# Nanobody variants against a bacterial rhodanese domain-containing protein

The starting design was a nanobody (VHH) that rested its CDR3 loop and neighbouring framework against a bacterial rhodanese domain-containing protein. All structures and binding outcomes here are predictions, with no measurements behind them.

Target sequence: MSYAGDITPEQAWAMLRDDPTATLVDVRTDAEWRFVGLPDLAGLGREVVCVEWVHSDGSPNLDFAQELTARVPAGPAVFLCRSGNRSIPAAELATAAGIAPSYNVLDGFEGHLDAQSHRGGTGWRALGLPWKQS

Starting nanobody: QVQLQESGGGLVQPGGSLRLSCAASGFTFRRYSMSWVRQAPGEGREWVSSISAGDGSTWYADSVKGRFTIARDNVKNTLYLLMDSLKSDDTAVYYCAKAYAEGVPGYLAYWGQGTQVTVSS

The predicted pose of the binder on its target:
Amino acid sequence: MSYAGDITPEQAWAMLRDDPTATLVDVRTDAEWRFVGLPDLAGLGREVVCVEWVHSDGSPNLDFAQELTARVPAGPAVFLCRSGNRSIPAAELATAAGIAPSYNVLDGFEGHLDAQSHRGGTGWRALGLPWKQS
Amino acid sequence: QVQLQESGGGLVQPGGSLRLSCAASGFTFRRYSMSWVRQAPGEGREWVSSISAGDGSTWYADSVKGRFTIARDNVKNTLYLLMDSLKSDDTAVYYCAKAYAEGVPGYLAYWGQGTQVTVSS
């Protein structure tokens, strides 16, 4: 397959806790990190690697693959976006670039929209995993 | 195999117009976000415009807003860039580029050969 597979936010947390070589990569925009929040790995003595898949103004990150390979070791990597859409192609590209195994985090940081157009029923934040805002 | 072939470039005076075309094959065109990127001599690549797969939403770099229009024809598998009010700073090779992932804009993995646009007084 083009990436190692999907894992839940709890499985992602467990992997980061139990494997010091594992990297969490957040591929959302700078605006999302600043205004919505991001995972907090300080309790594990680690930091999230933040590489935009697409920029806040809608432009593609032309340097995504280069930034990714410069900042993420060739070991296990876990990819996170808003609700799981951008992180799949990011994990696929990472795998093609030699970062393996690469996983997608199901439901992302904020989760999917429900029938009332609300987020917050699923995802990293809804599950109470550590996170922070600016 | 993905193939992107640009055409429509040329020499034009400031204030003039051009329409670029990009013929696409080797993939399901309608399912991918498409972009125009340009590169002036001795400079890095500059994103110009993108158009989404689904609803056809468009985005433009500030340098071209109001002057350039991106469009796609999903029946003919063709991407267009209509360039109006051209300036000398628009001189560049213009590339058609395809997003890496179906339905998700972002990283541009496949590029055409480019078409030269020259705006000279």

Numbering is sequential along each chain, not by an antibody scheme. In CDR3, Tyr100, Ala101, Val104 and Tyr107 covered a largely helical target patch comprising Phe64, Ala65, Pro89, Glu92 and Leu93, together with loop residue Trp53. The binder's Val37, Arg45, Leu108 and Trp111 gathered around target Leu62, while its Trp47 lay against target Ser59 and Pro60.

## 1. Positions 100 and 107

The first variant changed binder tyrosine 100 to phenylalanine and tyrosine 107 to phenylalanine. Tyr100 had touched target Pro89, Glu92 and Leu93, and Tyr107 had touched Trp53, Phe64, Ala65 and Leu93.

Predicted binding was improved, making this the running best. Both rings kept most of their partners, though Pro89 and Phe64 dropped from their contacts in this model. Shedding hydroxyls may suit this mostly nonpolar patch, but neither replacement was tested alone.

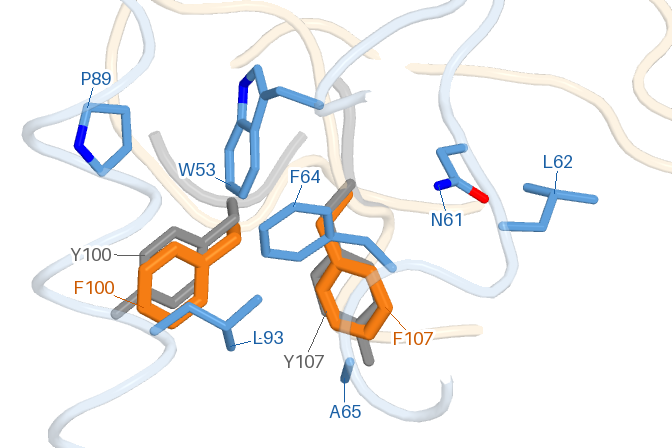
Tyrosines 100 and 107 to phenylalanine near target Trp53, Ala65 and Leu93, with old side chains gray, new ones orange and target residues blue. Throughout, dashed lines are the polar contacts of just the one model drawn; the text follows the consensus of the predictions, so the two can differ.

## 2. Positions 59 and 105

Binder tryptophan 59 to arginine, in CDR2, came with proline 105 to tyrosine. Trp59 had grazed target Asp57, and Pro105 had made a backbone hydrogen bond to target Trp53.

The variant ranked higher, and both replacements were carried forward. Tyr105 kept the backbone bond, lay against target Val54 and hydrogen-bonded to the backbone of Gly58. Binder Val104 regained contact with target Pro89, whereas Arg59 only brushed Gly58. Fuller coverage of the target loop by the new ring seemed the likelier cause.

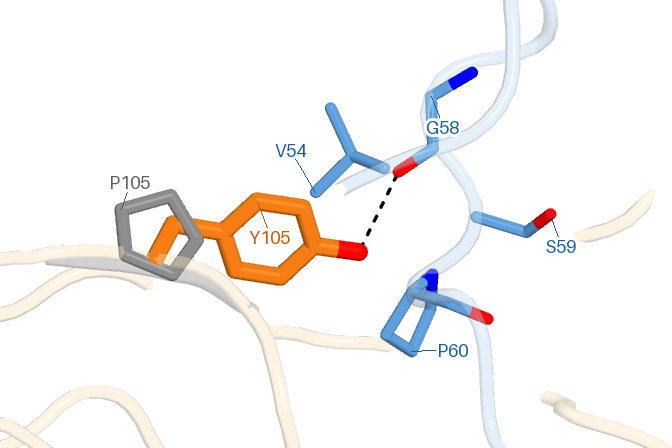
Proline 105 to tyrosine beside target Val54, Gly58, Ser59 and Pro60.

## 3. Positions 104 and 107

Next came binder valine 104 to aspartate and phenylalanine 107 to tyrosine. In the running best, Val104 met target Pro89, and Phe107 met Trp53, Phe64, Ala65 and Leu93.

Predicted binding was essentially unchanged, and the running best stood. Tyr107 kept the same partners. Asp104 touched target Pro89 and Trp53 and hydrogen-bonded to the latter. Binder Gly106 gained a backbone bond with target Asn61, but Tyr105 lost its bond to Trp53, so gains and losses may have cancelled.

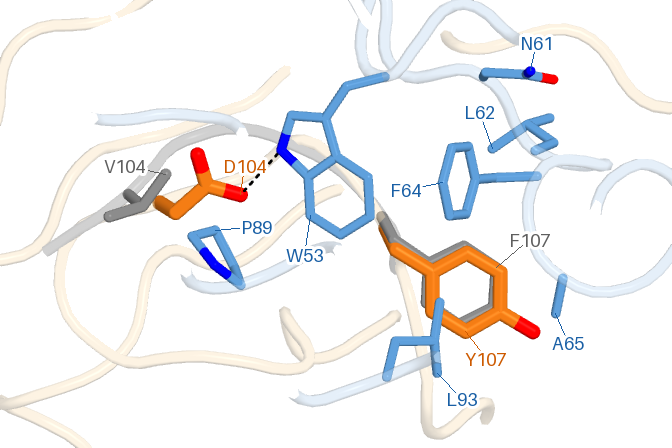
Valine 104 to aspartate and phenylalanine 107 to tyrosine, with target Trp53, Asn61 and Pro89.

## 4. Positions 59 and 107

This variant returned binder arginine 59 to tryptophan and phenylalanine 107 to tyrosine. Arg59 had skimmed target Gly58, while Phe107 had occupied the nonpolar patch beside Trp53.

It ranked about level with the running best and was not kept. Trp59 made no lasting contact, and Tyr107 matched phenylalanine's contacts. This suggested that the earlier gains owed more to positions 100 and 105.

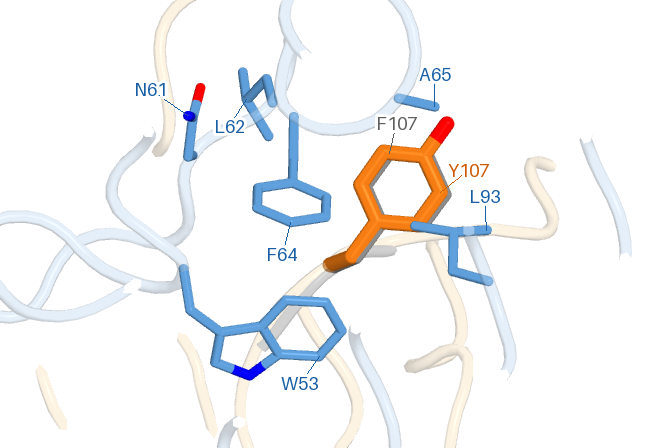
Phenylalanine 107 to tyrosine among target Trp53, Phe64, Ala65 and Leu93.

## 5. Positions 106 and 107

Binder glycine 106 to leucine was paired with phenylalanine 107 to serine. Gly106 had lightly touched target Trp53, Val54 and Pro60, next to the patch covered by Phe107.

Predicted binding was sharply reduced, and the variant was dropped. No reliable bound arrangement emerged. Leucine may have crowded a space suited to glycine, while small, polar serine could hardly replace an aromatic ring.

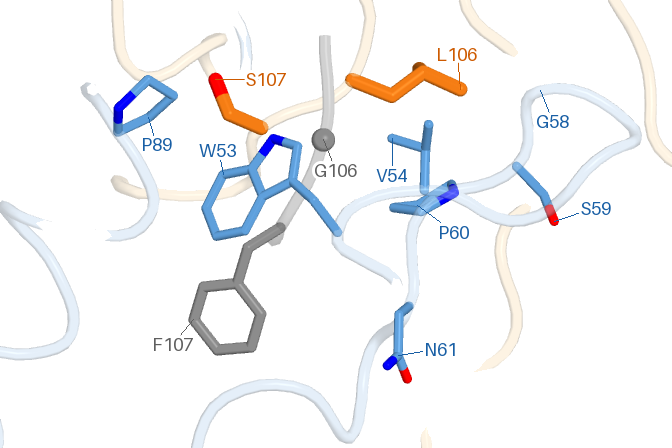
Glycine 106 to leucine and phenylalanine 107 to serine near target Trp53, Val54 and Pro60.

## 6. Positions 100 and 106

Here binder phenylalanine 100 to leucine accompanied glycine 106 to leucine. Phe100 had rested on target Pro89, Glu92 and Leu93, and Gly106 had skirted the Trp53 loop.

The variant ranked far lower and could not be placed confidently on the target. Because Phe107 was intact this time, suspicion fell on the shared Leu106, although losing the ring at 100 may also have mattered.

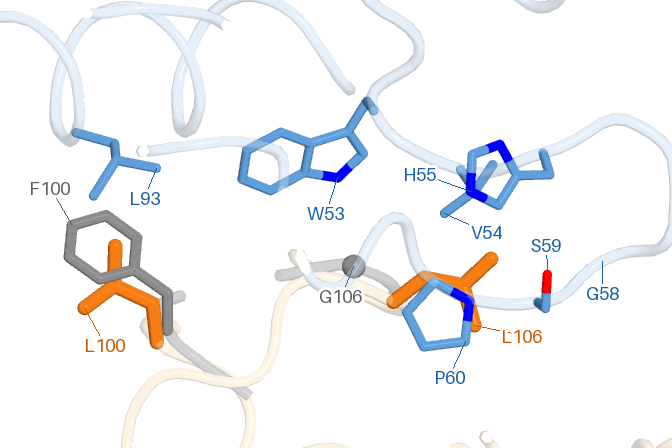
Phenylalanine 100 and glycine 106 to leucine, laid onto the earlier design's pose, with target Trp53, Pro60 and Leu93.

## 7. Positions 105 and 106

The binder replacements were tyrosine 105 to proline and glycine 106 to alanine. Tyr105 had engaged target Trp53, Val54 and Gly58, while Gly106 had only brushed that loop.

The pair was predicted to impair binding severely, and left no dependable contacts to inspect. Proline had been accommodated at 105 in the starting design, so even a methyl group at 106 may have been unwelcome, compounding the loss of the tyrosine.

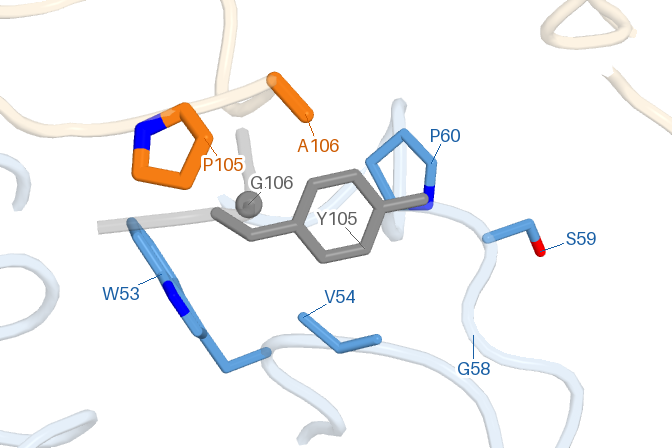
Tyrosine 105 to proline and glycine 106 to alanine beside target Trp53, Val54 and Gly58.

## 8. Positions 105 and 108

Binder tyrosine 105 to phenylalanine was combined with leucine 108 to isoleucine. Tyr105 had hydrogen-bonded to target Trp53 and Gly58 and touched Val54, while Leu108 had lain against Pro60 and Leu62.

This variant ranked far below the running best. Phe105 lost the Gly58 bond but kept the other contacts and added Pro60, and Ile108 retained leucine's partners. The contacts did not explain so large a drop, though isoleucine's branching near the backbone might have strained CDR3.

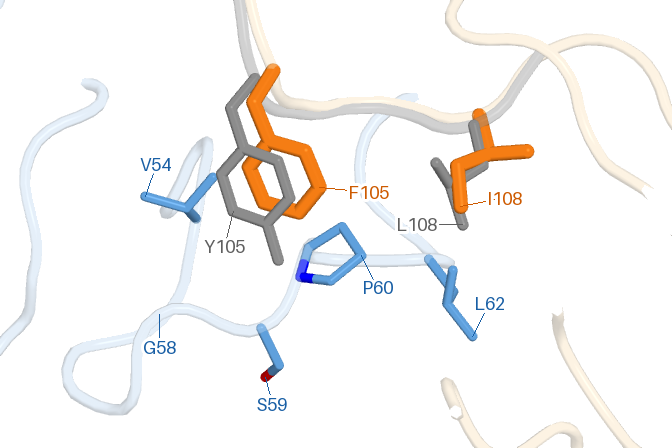
Tyrosine 105 to phenylalanine and leucine 108 to isoleucine, with target Gly58, Pro60 and Leu62.

## 9. Positions 100, 104 and 105

This variant took binder phenylalanine 100 to arginine, valine 104 to isoleucine and tyrosine 105 to arginine. Phe100 and Val104 had shared the target helix bearing Pro89, and Tyr105 had covered the loop at Val54.

Predicted binding was greatly reduced, with no trustworthy model of the complex. Exchanging two rings for flexible, charged chains probably cost nonpolar packing, but the three effects could not be separated.

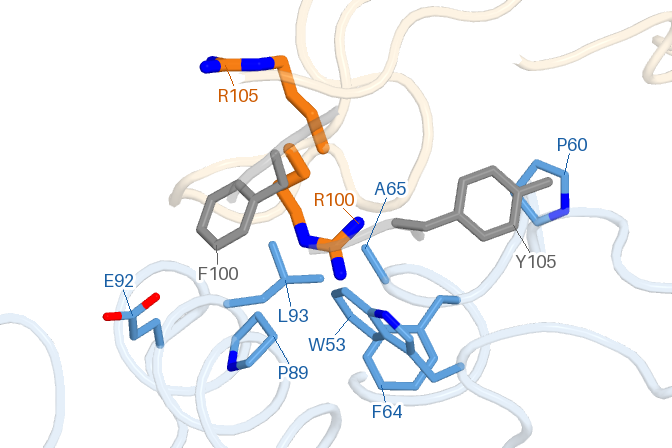
Phenylalanine 100 and tyrosine 105 to arginine, laid onto the earlier design's pose, near target Trp53, Pro89 and Glu92.

## 10. Positions 107 and 109

Binder phenylalanine 107 to tyrosine was joined by alanine 109 to proline. Phe107 had touched target Trp53, Phe64, Ala65 and Leu93, whereas Ala109 had no persistent partner.

The variant ranked lower and was set aside. Tyr107 preserved the ring's contacts and Pro109 added none, but binder Trp111 lost target Leu62. Since Tyr107 had been tolerated before, proline probably disturbed the base of CDR3.

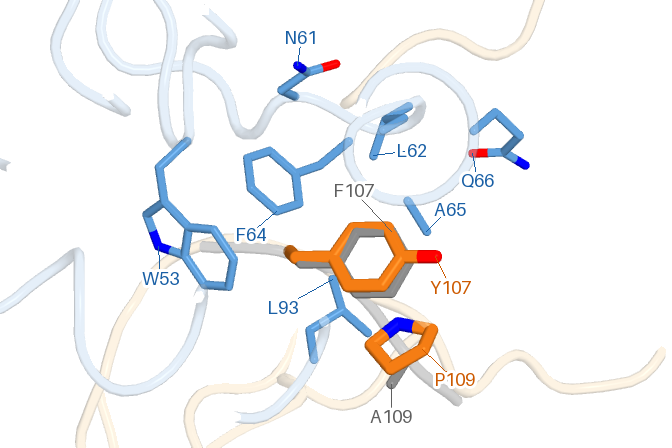
Phenylalanine 107 to tyrosine and alanine 109 to proline near target Trp53, Leu62 and Ala65.

## 11. Positions 57, 101 and 105

Three binder replacements came together: serine 57 to glycine, alanine 101 to asparagine and tyrosine 105 to phenylalanine. Ser57 had lacked a stable contact, Ala101 had touched target Pro89, and Tyr105 had engaged Trp53, Val54 and Gly58.

The combination was predicted to improve binding and became the running best. Asn101 kept target Pro89 and hydrogen-bonded to Glu92, while binder Phe100 exchanged Glu92 for Ala96. Phe105 retained the backbone bond to Trp53 and spread over Val54, Ser59 and Pro60. Gly57 made no steady contact.

An amide is a natural partner for glutamate and may have helped, though its effect was not isolated. The result also made Ile108 the stronger suspect in variant 8.

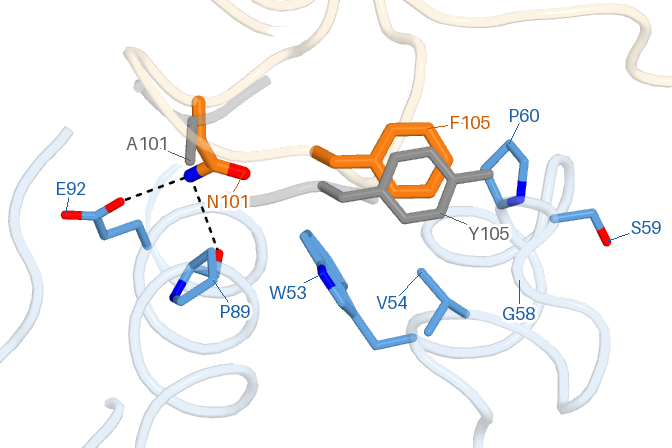
Alanine 101 to asparagine and tyrosine 105 to phenylalanine, with target Val54, Pro60, Pro89 and Glu92.

## 12. Positions 105 and 107

Binder phenylalanine 105 to asparagine was tried with phenylalanine 107 to glutamate. The first ring had covered target Val54, Ser59 and Pro60, and the second Trp53, Phe64, Ala65 and Leu93.

The variant ranked much lower, and its placement was uncertain. Losing both rings probably removed much of the packing, and burying a charge at 107 would be costly.

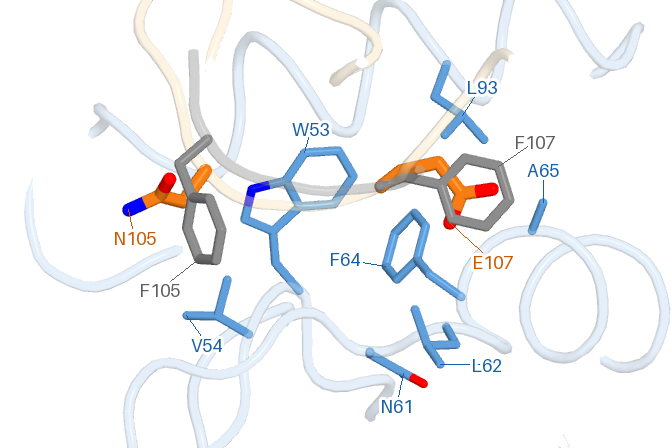
Phenylalanine 105 to asparagine and phenylalanine 107 to glutamate near target Trp53, Val54 and Phe64.

## 13. Positions 100, 104 and 106

This variant changed binder phenylalanine 100 to leucine, valine 104 to isoleucine and glycine 106 to proline. Phe100 had touched target Leu93 and Ala96, Val104 had met Pro89, and Gly106 had grazed Trp53 and Pro60.

Predicted binding was heavily reduced, and no convincing complex resulted. Every variant replacing Gly106 had fared similarly, suggesting a need for its small size or backbone freedom, although it was never changed alone.

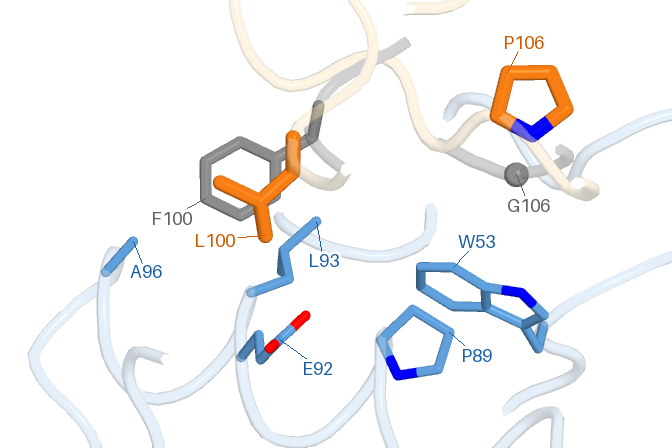
Phenylalanine 100 to leucine and glycine 106 to proline, with target Trp53, Leu93 and Ala96.

## 14. Positions 101 and 105

Binder asparagine 101 to serine came with phenylalanine 105 to asparagine. Asn101 had engaged target Pro89 and Glu92, and Phe105 had lain across Val54, Ser59 and Pro60.

The pair was predicted to impair binding and was not kept. Ser101 scarcely reached Pro89 and Glu92, Asn105 retained only the backbone bond to Trp53, and binder Phe100 shifted from Ala96 back to Glu92. The shorter side chains apparently sacrificed useful packing and a hydrogen bond.

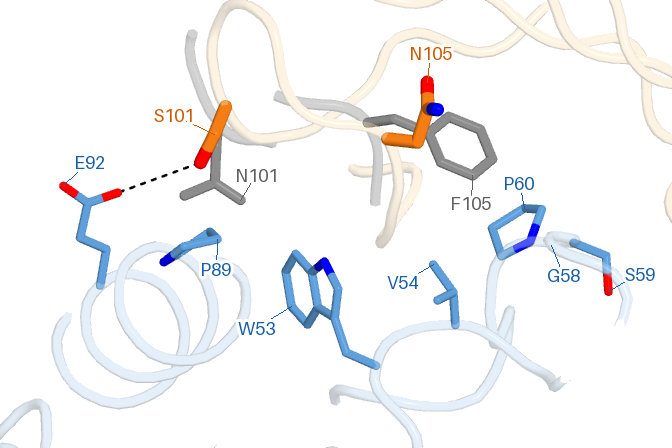
Asparagine 101 to serine and phenylalanine 105 to asparagine beside target Val54, Pro60 and Glu92.

## 15. Positions 100, 107 and 108

The binder replacements were phenylalanine 100 to isoleucine, phenylalanine 107 to tryptophan and leucine 108 to isoleucine. Phe100 had met target Leu93 and Ala96, Phe107 the patch beside Trp53, and Leu108 both Pro60 and Leu62.

The variant ranked far lower, without a well-defined binding arrangement. All three side chains remained hydrophobic, so shape probably mattered as well as nonpolar character.

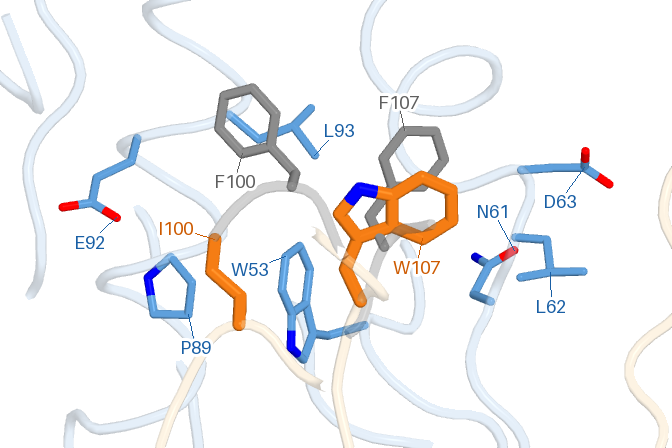
Phenylalanine 100 to isoleucine and phenylalanine 107 to tryptophan near target Trp53, Leu62 and Leu93.

## The resulting design and the target's preferences

Variant 11 was the overall best, with predicted binding far above that of the start. It carried Phe100 and Phe107 from variant 1, Arg59 from variant 2, and its own Gly57, Asn101 and Phe105. Its interface was modelled with confidence.

Final nanobody: QVQLQESGGGLVQPGGSLRLSCAASGFTFRRYSMSWVRQAPGEGREWVSSISAGDGGTRYADSVKGRFTIARDNVKNTLYLLMDSLKSDDTAVYYCAKAFNEGVFGFLAYWGQGTQVTVSS

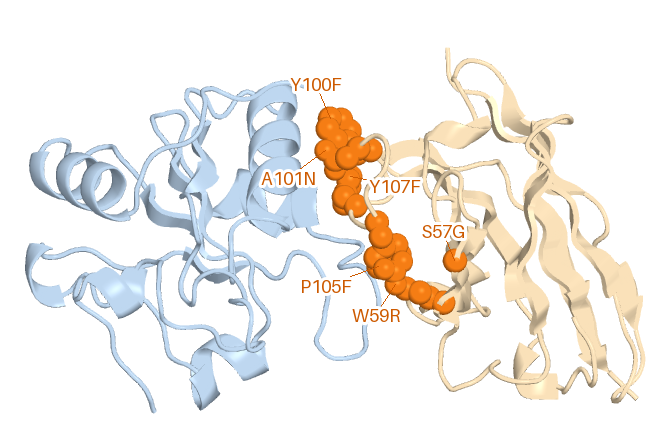
The whole final complex, with the target pale blue, the binder pale orange and side chains differing from the start as orange spheres.

The predictions favored three aromatic side chains in CDR3: phenylalanine at 100 against target Leu93 and Ala96, phenylalanine or tyrosine at 105 over the Val54 loop, and either of those at 107 against Trp53, Phe64, Ala65 and Leu93. Beside them, binder Asn101 offered target Glu92 a hydrogen bond and Val104 covered Pro89, although aspartate was tolerated at 104. Binder Leu108 and framework Val37, Arg45 and Trp111 surrounded target Leu62, with binder Trp47 on Ser59 and Pro60. Positions 57 and 59 contributed little direct contact.

Because replacements always came in groups, individual preferences remained inferences. On that footing, the predictions favored keeping glycine at 106 and leucine at 108, avoiding proline at 109, and not trading the three rings for small polar, charged or aliphatic side chains.